# Designing a minibinder for acyl dehydratase

Our target is acyl dehydratase from Actinomycetes: MSDSLPTPGIGVFTRTLYFEDVPLQQVFTTSGRTITEADVTSFAGLSGDYNMLHVDEDFASKTAFGGRIAHGLLILSIASGLTTRLPVLTALQPSLLGMTSVTCQWPSPTKIGDTLRVDLTFESAKLTRSGSRGIVTERRVARAQDGRIVLDSHWDLLVARRPENLT

We start from this minibinder: SDWKSLSPSEKIAALAARQRLRIKNGNGDIVADIPAPFFFFFLGPALGLSPPALDKLLDELNEDFDEIEADRNR

Predicted structure:
Amino acid sequence: MSDSLPTPGIGVFTRTLYFEDVPLQQVFTTSGRTITEADVTSFAGLSGDYNMLHVDEDFASKTAFGGRIAHGLLILSIASGLTTRLPVLTALQPSLLGMTSVTCQWPSPTKIGDTLRVDLTFESAKLTRSGSRGIVTERRVARAQDGRIVLDSHWDLLVARRPENLT
Amino acid sequence: SDWKSLSPSEKIAALAARQRLRIKNGNGDIVADIPAPFFFFFLGPALGLSPPALDKLLDELNEDFDEIEADRNR
Repeated sequence: MSDSLPTPGIGVFTRTLYFEDVPLQQVFTTSGRTITEADVTSFAGLSGDYNMLHVDEDFASKTAFGGRIAHGLLILSIASGLTTRLPVLTALQPSLLGMTSVTCQWPSPTKIGDTLRVDLTFESAKLTRSGSRGIVTERRVARAQDGRIVLDSHWDLLVARRPENLT
Repeated sequence: SDWKSLSPSEKIAALAARQRLRIKNGNGDIVADIPAPFFFFFLGPALGLSPPALDKLLDELNEDFDEIEADRNR
């Protein structure tokens, strides 16, 4: 096939990305997503997690947080959703064989009213020992409008190689 | 129980259960490590494979998970 395809990382992805095509060290940033009271209330109902920090403003306002905070798993869910709309991940999806792990931490709380954006970086890519597939590690960092990191996560993916590199 | 005796659907379920959600505390310690089968995708590369070719791919993925887990435990 032609070697004249656009360099990955110019923000336009018109064809399937394989392991060999992953744009290492480039940062992809999502649109913003404001966390609403409805989000937190709905997630409490869905998850069953009615901890007072999430649902009782009178209690939460008296803590160091100064008000209700979002569930950590809600933030992981919203951040994941934001990244699914990145063109680079849409182009990678047909080559995605599976995810081996997601490792998460939440360095700062998310408050109702915070607007989140996610920075996604492909940090590393290596072949399996057999050479048949690649392991790609992504870092996904969700930040609030004031720069607080509310989620720091690493996603390890198994990604297919281009068919011509398989025997 | 034994991998090679599993049907393709049973192999897919077993592979899905090998996917992990891991949670770190403020010190960087892993404080939770649970199965995350909802993240497993088996799309494009498996599309249109014959049953024997799919079974071969599933066997290879199982070996890939063995490698990844061994590396993680070092």

Every structure and binding effect here is a computed prediction, not a laboratory measurement.

## The first strand, the loop and the second helix

We begin with binder mutations K24F and E67T. K24, on the first strand, touches target T103 and Q105 and pairs backbones with C104. E67, on the second helix, touches target T128 and holds R129 by a salt bridge and a hydrogen bond to its backbone.

Predicted binding for this variant seems far weaker than for the parent sequence, our best design so far, which stays until something beats it. The strand pairing survives, so the likelier costs are the lost Q105 contact and both bonds to R129.

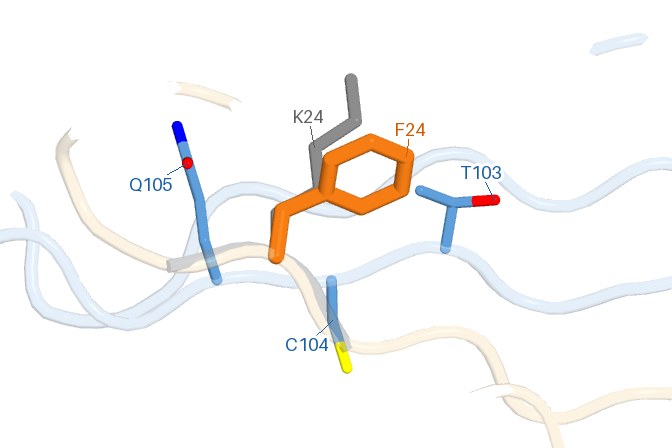
K24F beside target T103, C104 and Q105, with the old side chain gray, the new one orange and target residues blue. In every panel, a dashed line is a polar contact in that particular model; some don't hold up in repeat predictions, and the text doesn't count them.

Round two brings P45D, G48N and E60D. In the binder's loop, P45 rests against target P94, S95, L97 and A160, while G48 has no steady partner. Helical E60 forms a salt bridge with target R133.

Basically, these mutations push predicted binding upward, and we keep all three. D60 retains the bridge and also leans on R133. Neither new loop residue holds the target, yet binder F40 now meets target V102, F41 meets Q93, and L43 pairs backbones with L97. Perhaps removing proline lets the loop settle differently.

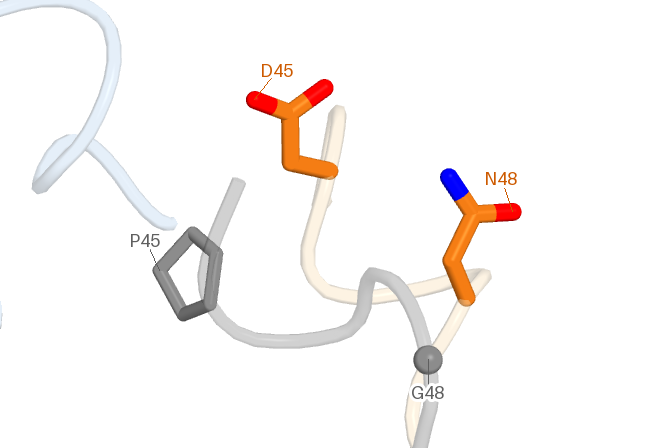
P45D and G48N, with the old binder laid onto the new pose.

Next come Q19I and F41Y. Binder Q19 hydrogen-bonds to the backbone of target M99, and F41 touches target Q93 and L96.

Should the binder carry both, its affinity is expected to fall. Y41 gains a hydrogen bond to Q93, but isoleucine cannot make glutamine's bond, and binder F40 leaves target M99 and V102. Those losses may outweigh the gain.

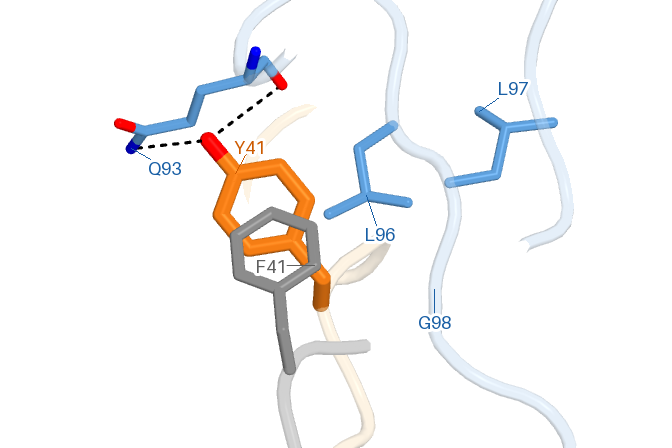
F41Y beside target Q93, L96, L97 and G98.

Round four tries L43V, E67Y and I68N. Binder L43 pairs with target L97, E67 holds target T128 and R129, and I68 lies against target T100 and I135.

With these mutations, modelled affinity falls sharply. V43 and N68 have no steady contacts, and Y67 moves to target K126. Polar asparagine is probably a poor match for that largely nonpolar patch.

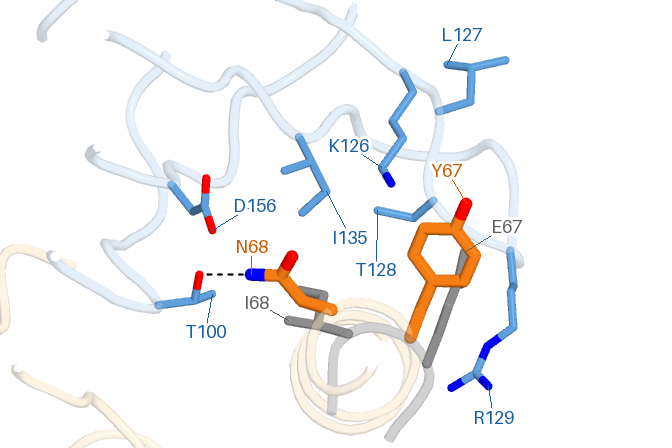
E67Y and I68N near target T100, K126, R129 and I135.

## The strand pairing and its surroundings

Now take Q19T and K24Y. Binder Q19 bonds to target M99, while K24 lies along target T103 to Q105.

This binder is predicted to underperform the parent sequence by a wide margin. It cannot be placed reliably on the target, so we have no contacts to explain why.

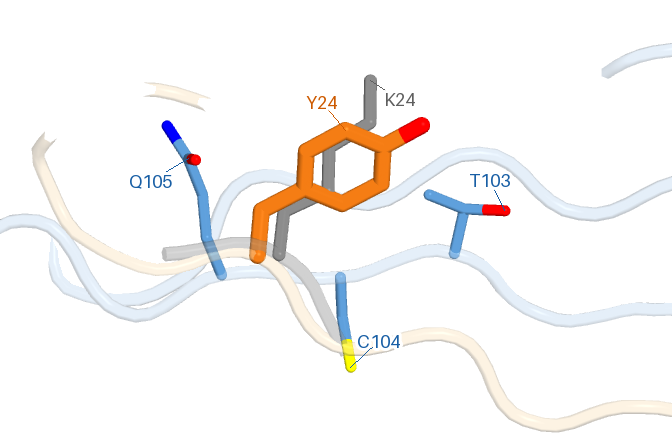
K24Y with target T103, C104 and Q105.

Round six combines R20K, I23L and L61G. Binder R20 pairs backbones with target T100 and V102, I23 touches target W106, and L61 touches target L158.

Computed binding seems far weaker than for the parent sequence, and again the placement is uncertain. Glycine may destabilize the helix, but that is a guess.

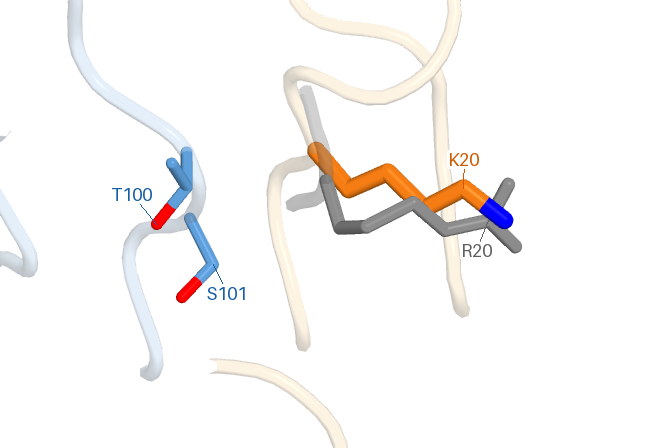
R20K with target T100 and S101.

Then we have L21V, L57Y, E67L and R72K. Binder L21 touches target V102, and E67 holds target T128 and R129. Binder L57 only grazes target L97 and R133, as R72 does target T100 and S101.

Basically, the set pushes predicted binding steeply downward. K72 gains a salt bridge to target D156, but V21 hardly reaches V102 and L67 cannot hydrogen-bond to R129, which probably costs more.

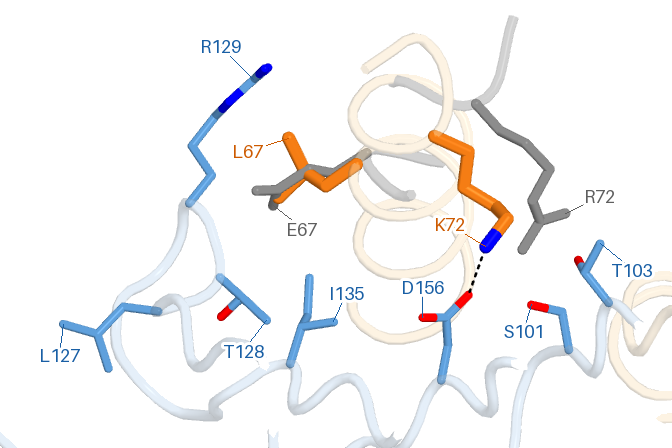
E67L and R72K near target S101, T128, R129 and D156.

Round eight tests L21F, F41I, L57T and E67Q. Binder L21, L57 and E67 start with those same contacts, and F41 touches target Q93 and L96.

Should the binder carry these, we expect its affinity to fall. Q67 keeps the hydrogen bond to R129, and F21 trades V102 for target L76 and C104. However, binder Q19 and F40 both lose packing against target M99, so the larger ring may be displacing its neighbors.

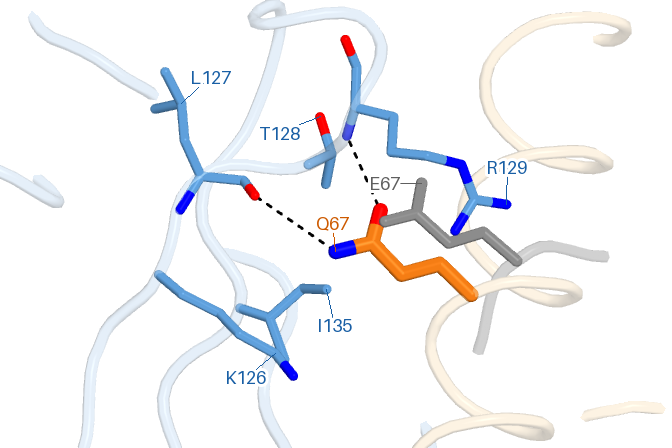
E67Q beside target L127, T128, R129 and I135.

Consider L21M, L43F, I68M and D71W. Binder L21 touches target V102, L43 pairs with target L97, I68 touches target T100 and I135, and D71 forms a salt bridge with target K126.

With these four, predicted affinity falls. M68 extends to target D156, L157 and L158, but the salt bridge and the backbone bond to L97 disappear, and binder F40 loses packing. A disturbed loop could be responsible.

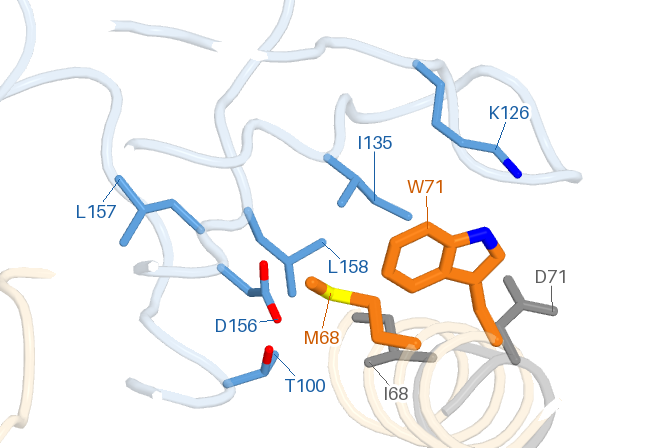
I68M and D71W near target T100, K126, I135 and D156 to L158.

Round ten makes R20I, R22V, N25Q and F41T. Binder R20 and R22 pair with the target strand at T100, V102 and C104. Binder N25 brushes target Q105, and F41 touches target Q93 and L96.

This binder is predicted to trail the parent sequence badly. Isoleucine and valine usually suit strands, yet no dependable pose emerges, so the cause stays open.

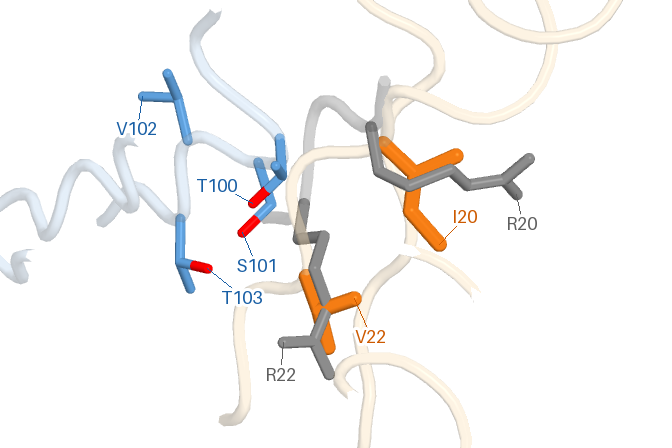
R22V and R20I near target T100 to T103, with the variant laid onto the earlier design's pose.

## The loop beside target P94 to L97

Next are R18K, I23M, L43Y and A46L. Binder R18 grazes target T100 and I23 touches target W106, while L43 pairs with target L97 and A46 skims it.

Modelled binding seems weaker than for the parent sequence. M23 still touches W106, but Y43 swaps the backbone bond for simple packing, as phenylalanine did. A ring here may pull the loop out of register.

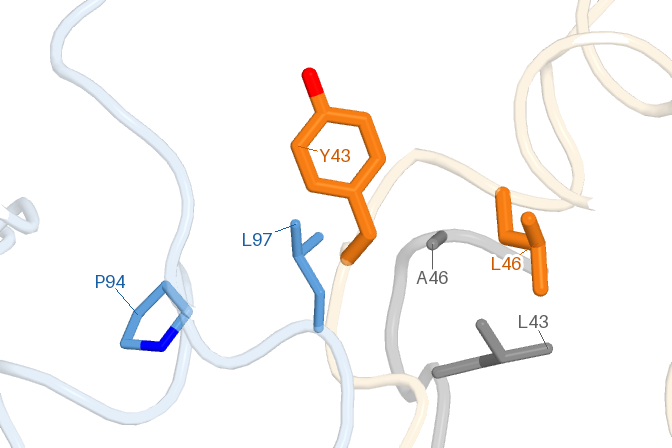
L43Y and A46L near target P94 and L97, with the old binder laid onto the new pose.

Round twelve tries I23P, D55E and D60E. Binder I23 touches target W106, D55 has no steady partner, and D60 holds target R133.

Basically, this pushes computed binding downward. P23 still meets W106, and E60 keeps the salt bridge without the packing. Binder K24 loses target Q105, which suggests that proline distorts the strand.

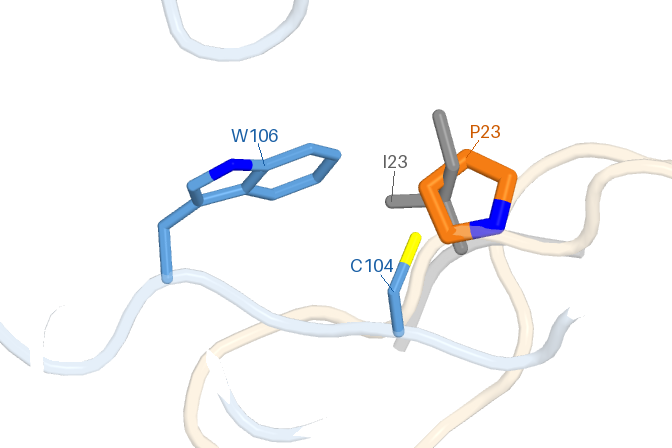
I23P beside target C104 and W106.

## The second helix and the target's sheet

Now for L61I and I68M. Binder L61 sits against target L158, and I68 against target T100 and I135.

Should the binder carry this pair, its affinity is predicted to rise, so both join the parent sequence. I61 keeps its contact, M68 adds target D156, L157 and L158, and binder D45 pairs backbones with target P94. Methionine's flexible reach plausibly helps, though we never see it alone, and it did not rescue round nine.

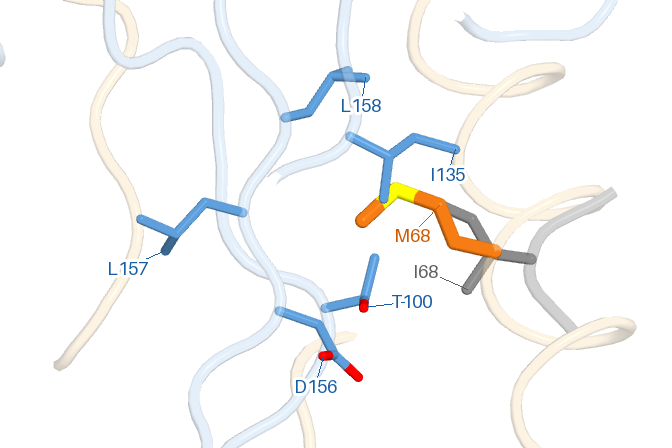
I68M among target T100, I135, D156, L157 and L158.

Round fourteen brings Q19M, G44E and E67D. Binder Q19, G44 and E67 hydrogen-bond to the target backbone at M99, L96 and R129, respectively.

With these mutations, predicted affinity drops steeply. All three bonds vanish, although D67 keeps a salt bridge to R129. Charge alone apparently cannot replace glutamate's reach, and the loop may need glycine's flexibility.

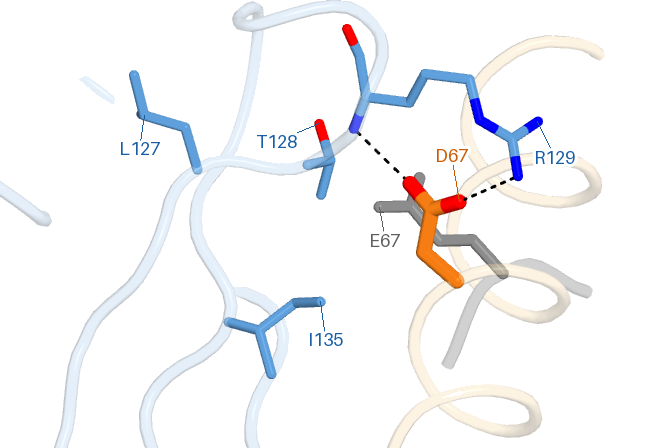
E67D beside target L127, T128, R129 and I135.

We turn to R20L, K24Q, F42I and E67N. Binder R20 and K24 pair with the target strand, F42 brushes target Q93 and L96 to G98, and E67 holds target T128 and R129.

This binder is expected to underperform the parent sequence. The pairing holds, Q24 bonds to target Q105, and I42 pairs with target G98. But N67 loses both bonds to R129, and the helix loses packing against target R133, perhaps outweighing those gains.

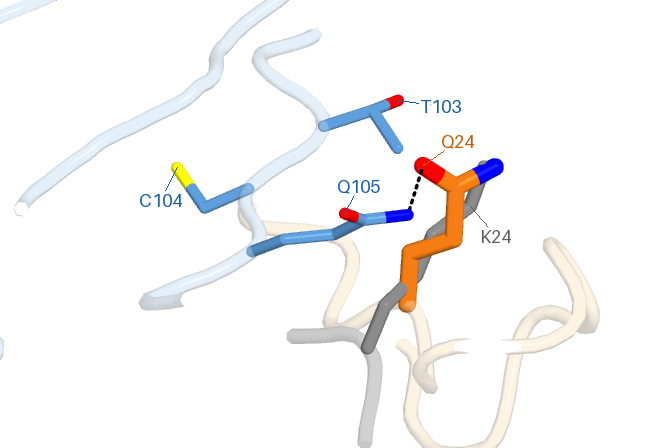
K24Q beside target T103, C104 and Q105.

Round sixteen combines A32Q, F40D, D71I and N73D. Binder A32 and N73 have no steady partners, F40 now just grazes target M99, and D71 forms a salt bridge with target K126.

Predicted binding seems stronger than for the parent sequence, and all four carry forward. I71 trades the bridge for packing against K126, presumably along its hydrocarbon stem, while the other three make no steady contact. Binder R22 gains target S101, and F65 gains target G98. Closer seating may help, but the contacts single out no mutation.

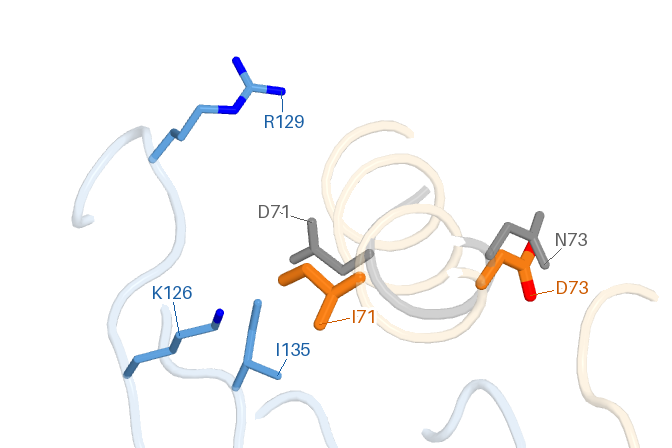
D71I and N73D near target K126, R129 and I135.

Then come L21A and E67M. Binder L21 lightly touches target L73, L76, V102 and C104, while E67 meets target T128 and bonds to the R129 backbone.

Basically, the pair pushes predicted binding far downward. A21 only brushes V102, and M67 touches R129 without the hydrogen bond. Lost bulk and a lost polar anchor probably both contribute.

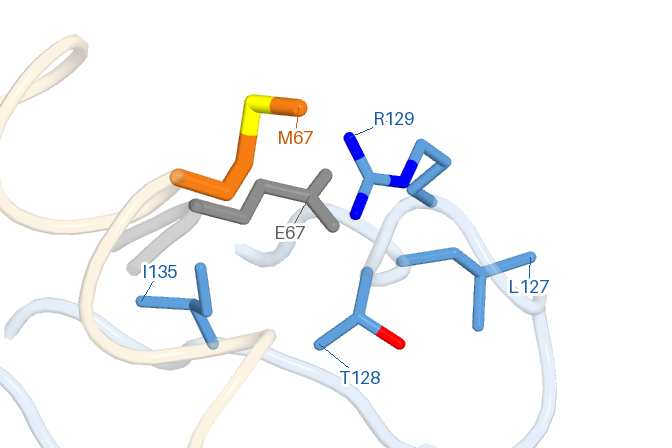
E67M beside target L127, T128, R129 and I135.

## The whole interface

Our best design comes from round sixteen and is predicted to bind far better than the start. It carries A32Q, F40D, P45D, G48N, E60D, L61I, I68M, D71I and N73D.

Here is its sequence: SDWKSLSPSEKIAALAARQRLRIKNGNGDIVQDIPAPFFDFFLGDALNLSPPALDKLLDDINEDFDEMEAIRDR

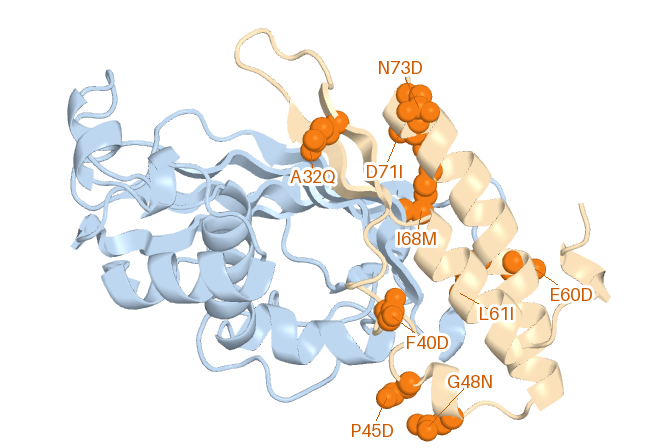
The final complex, with the target pale blue, the binder pale orange and side chains that differ from the start as orange spheres.

So what does this target want? The predictions favor a binder strand whose R20, R22 and K24 pair backbones with target T100, V102 and C104. Nearby they favor Q19 against target M99, leucine at 21, and hydrophobic I23 and F39 against target W106 and W155. In the loop, they favor G44 and D45 bonding to the backbone of target L96 and P94.

Along the binder helix, they favor acidic D60 and D64 beside target R133, with nonpolar I61, F65, M68 and I71 covering target L158, T100, I135 and K126. They also favor glutamate at 67, reaching the backbone of target R129.

Every variant replacing binder Q19, L21, K24, F41, L43 or E67 fared worse, as did those putting proline in the strand or glycine in the helix. The predictions advise against those changes, though mutations always came in groups, so blame on any one remains an inference.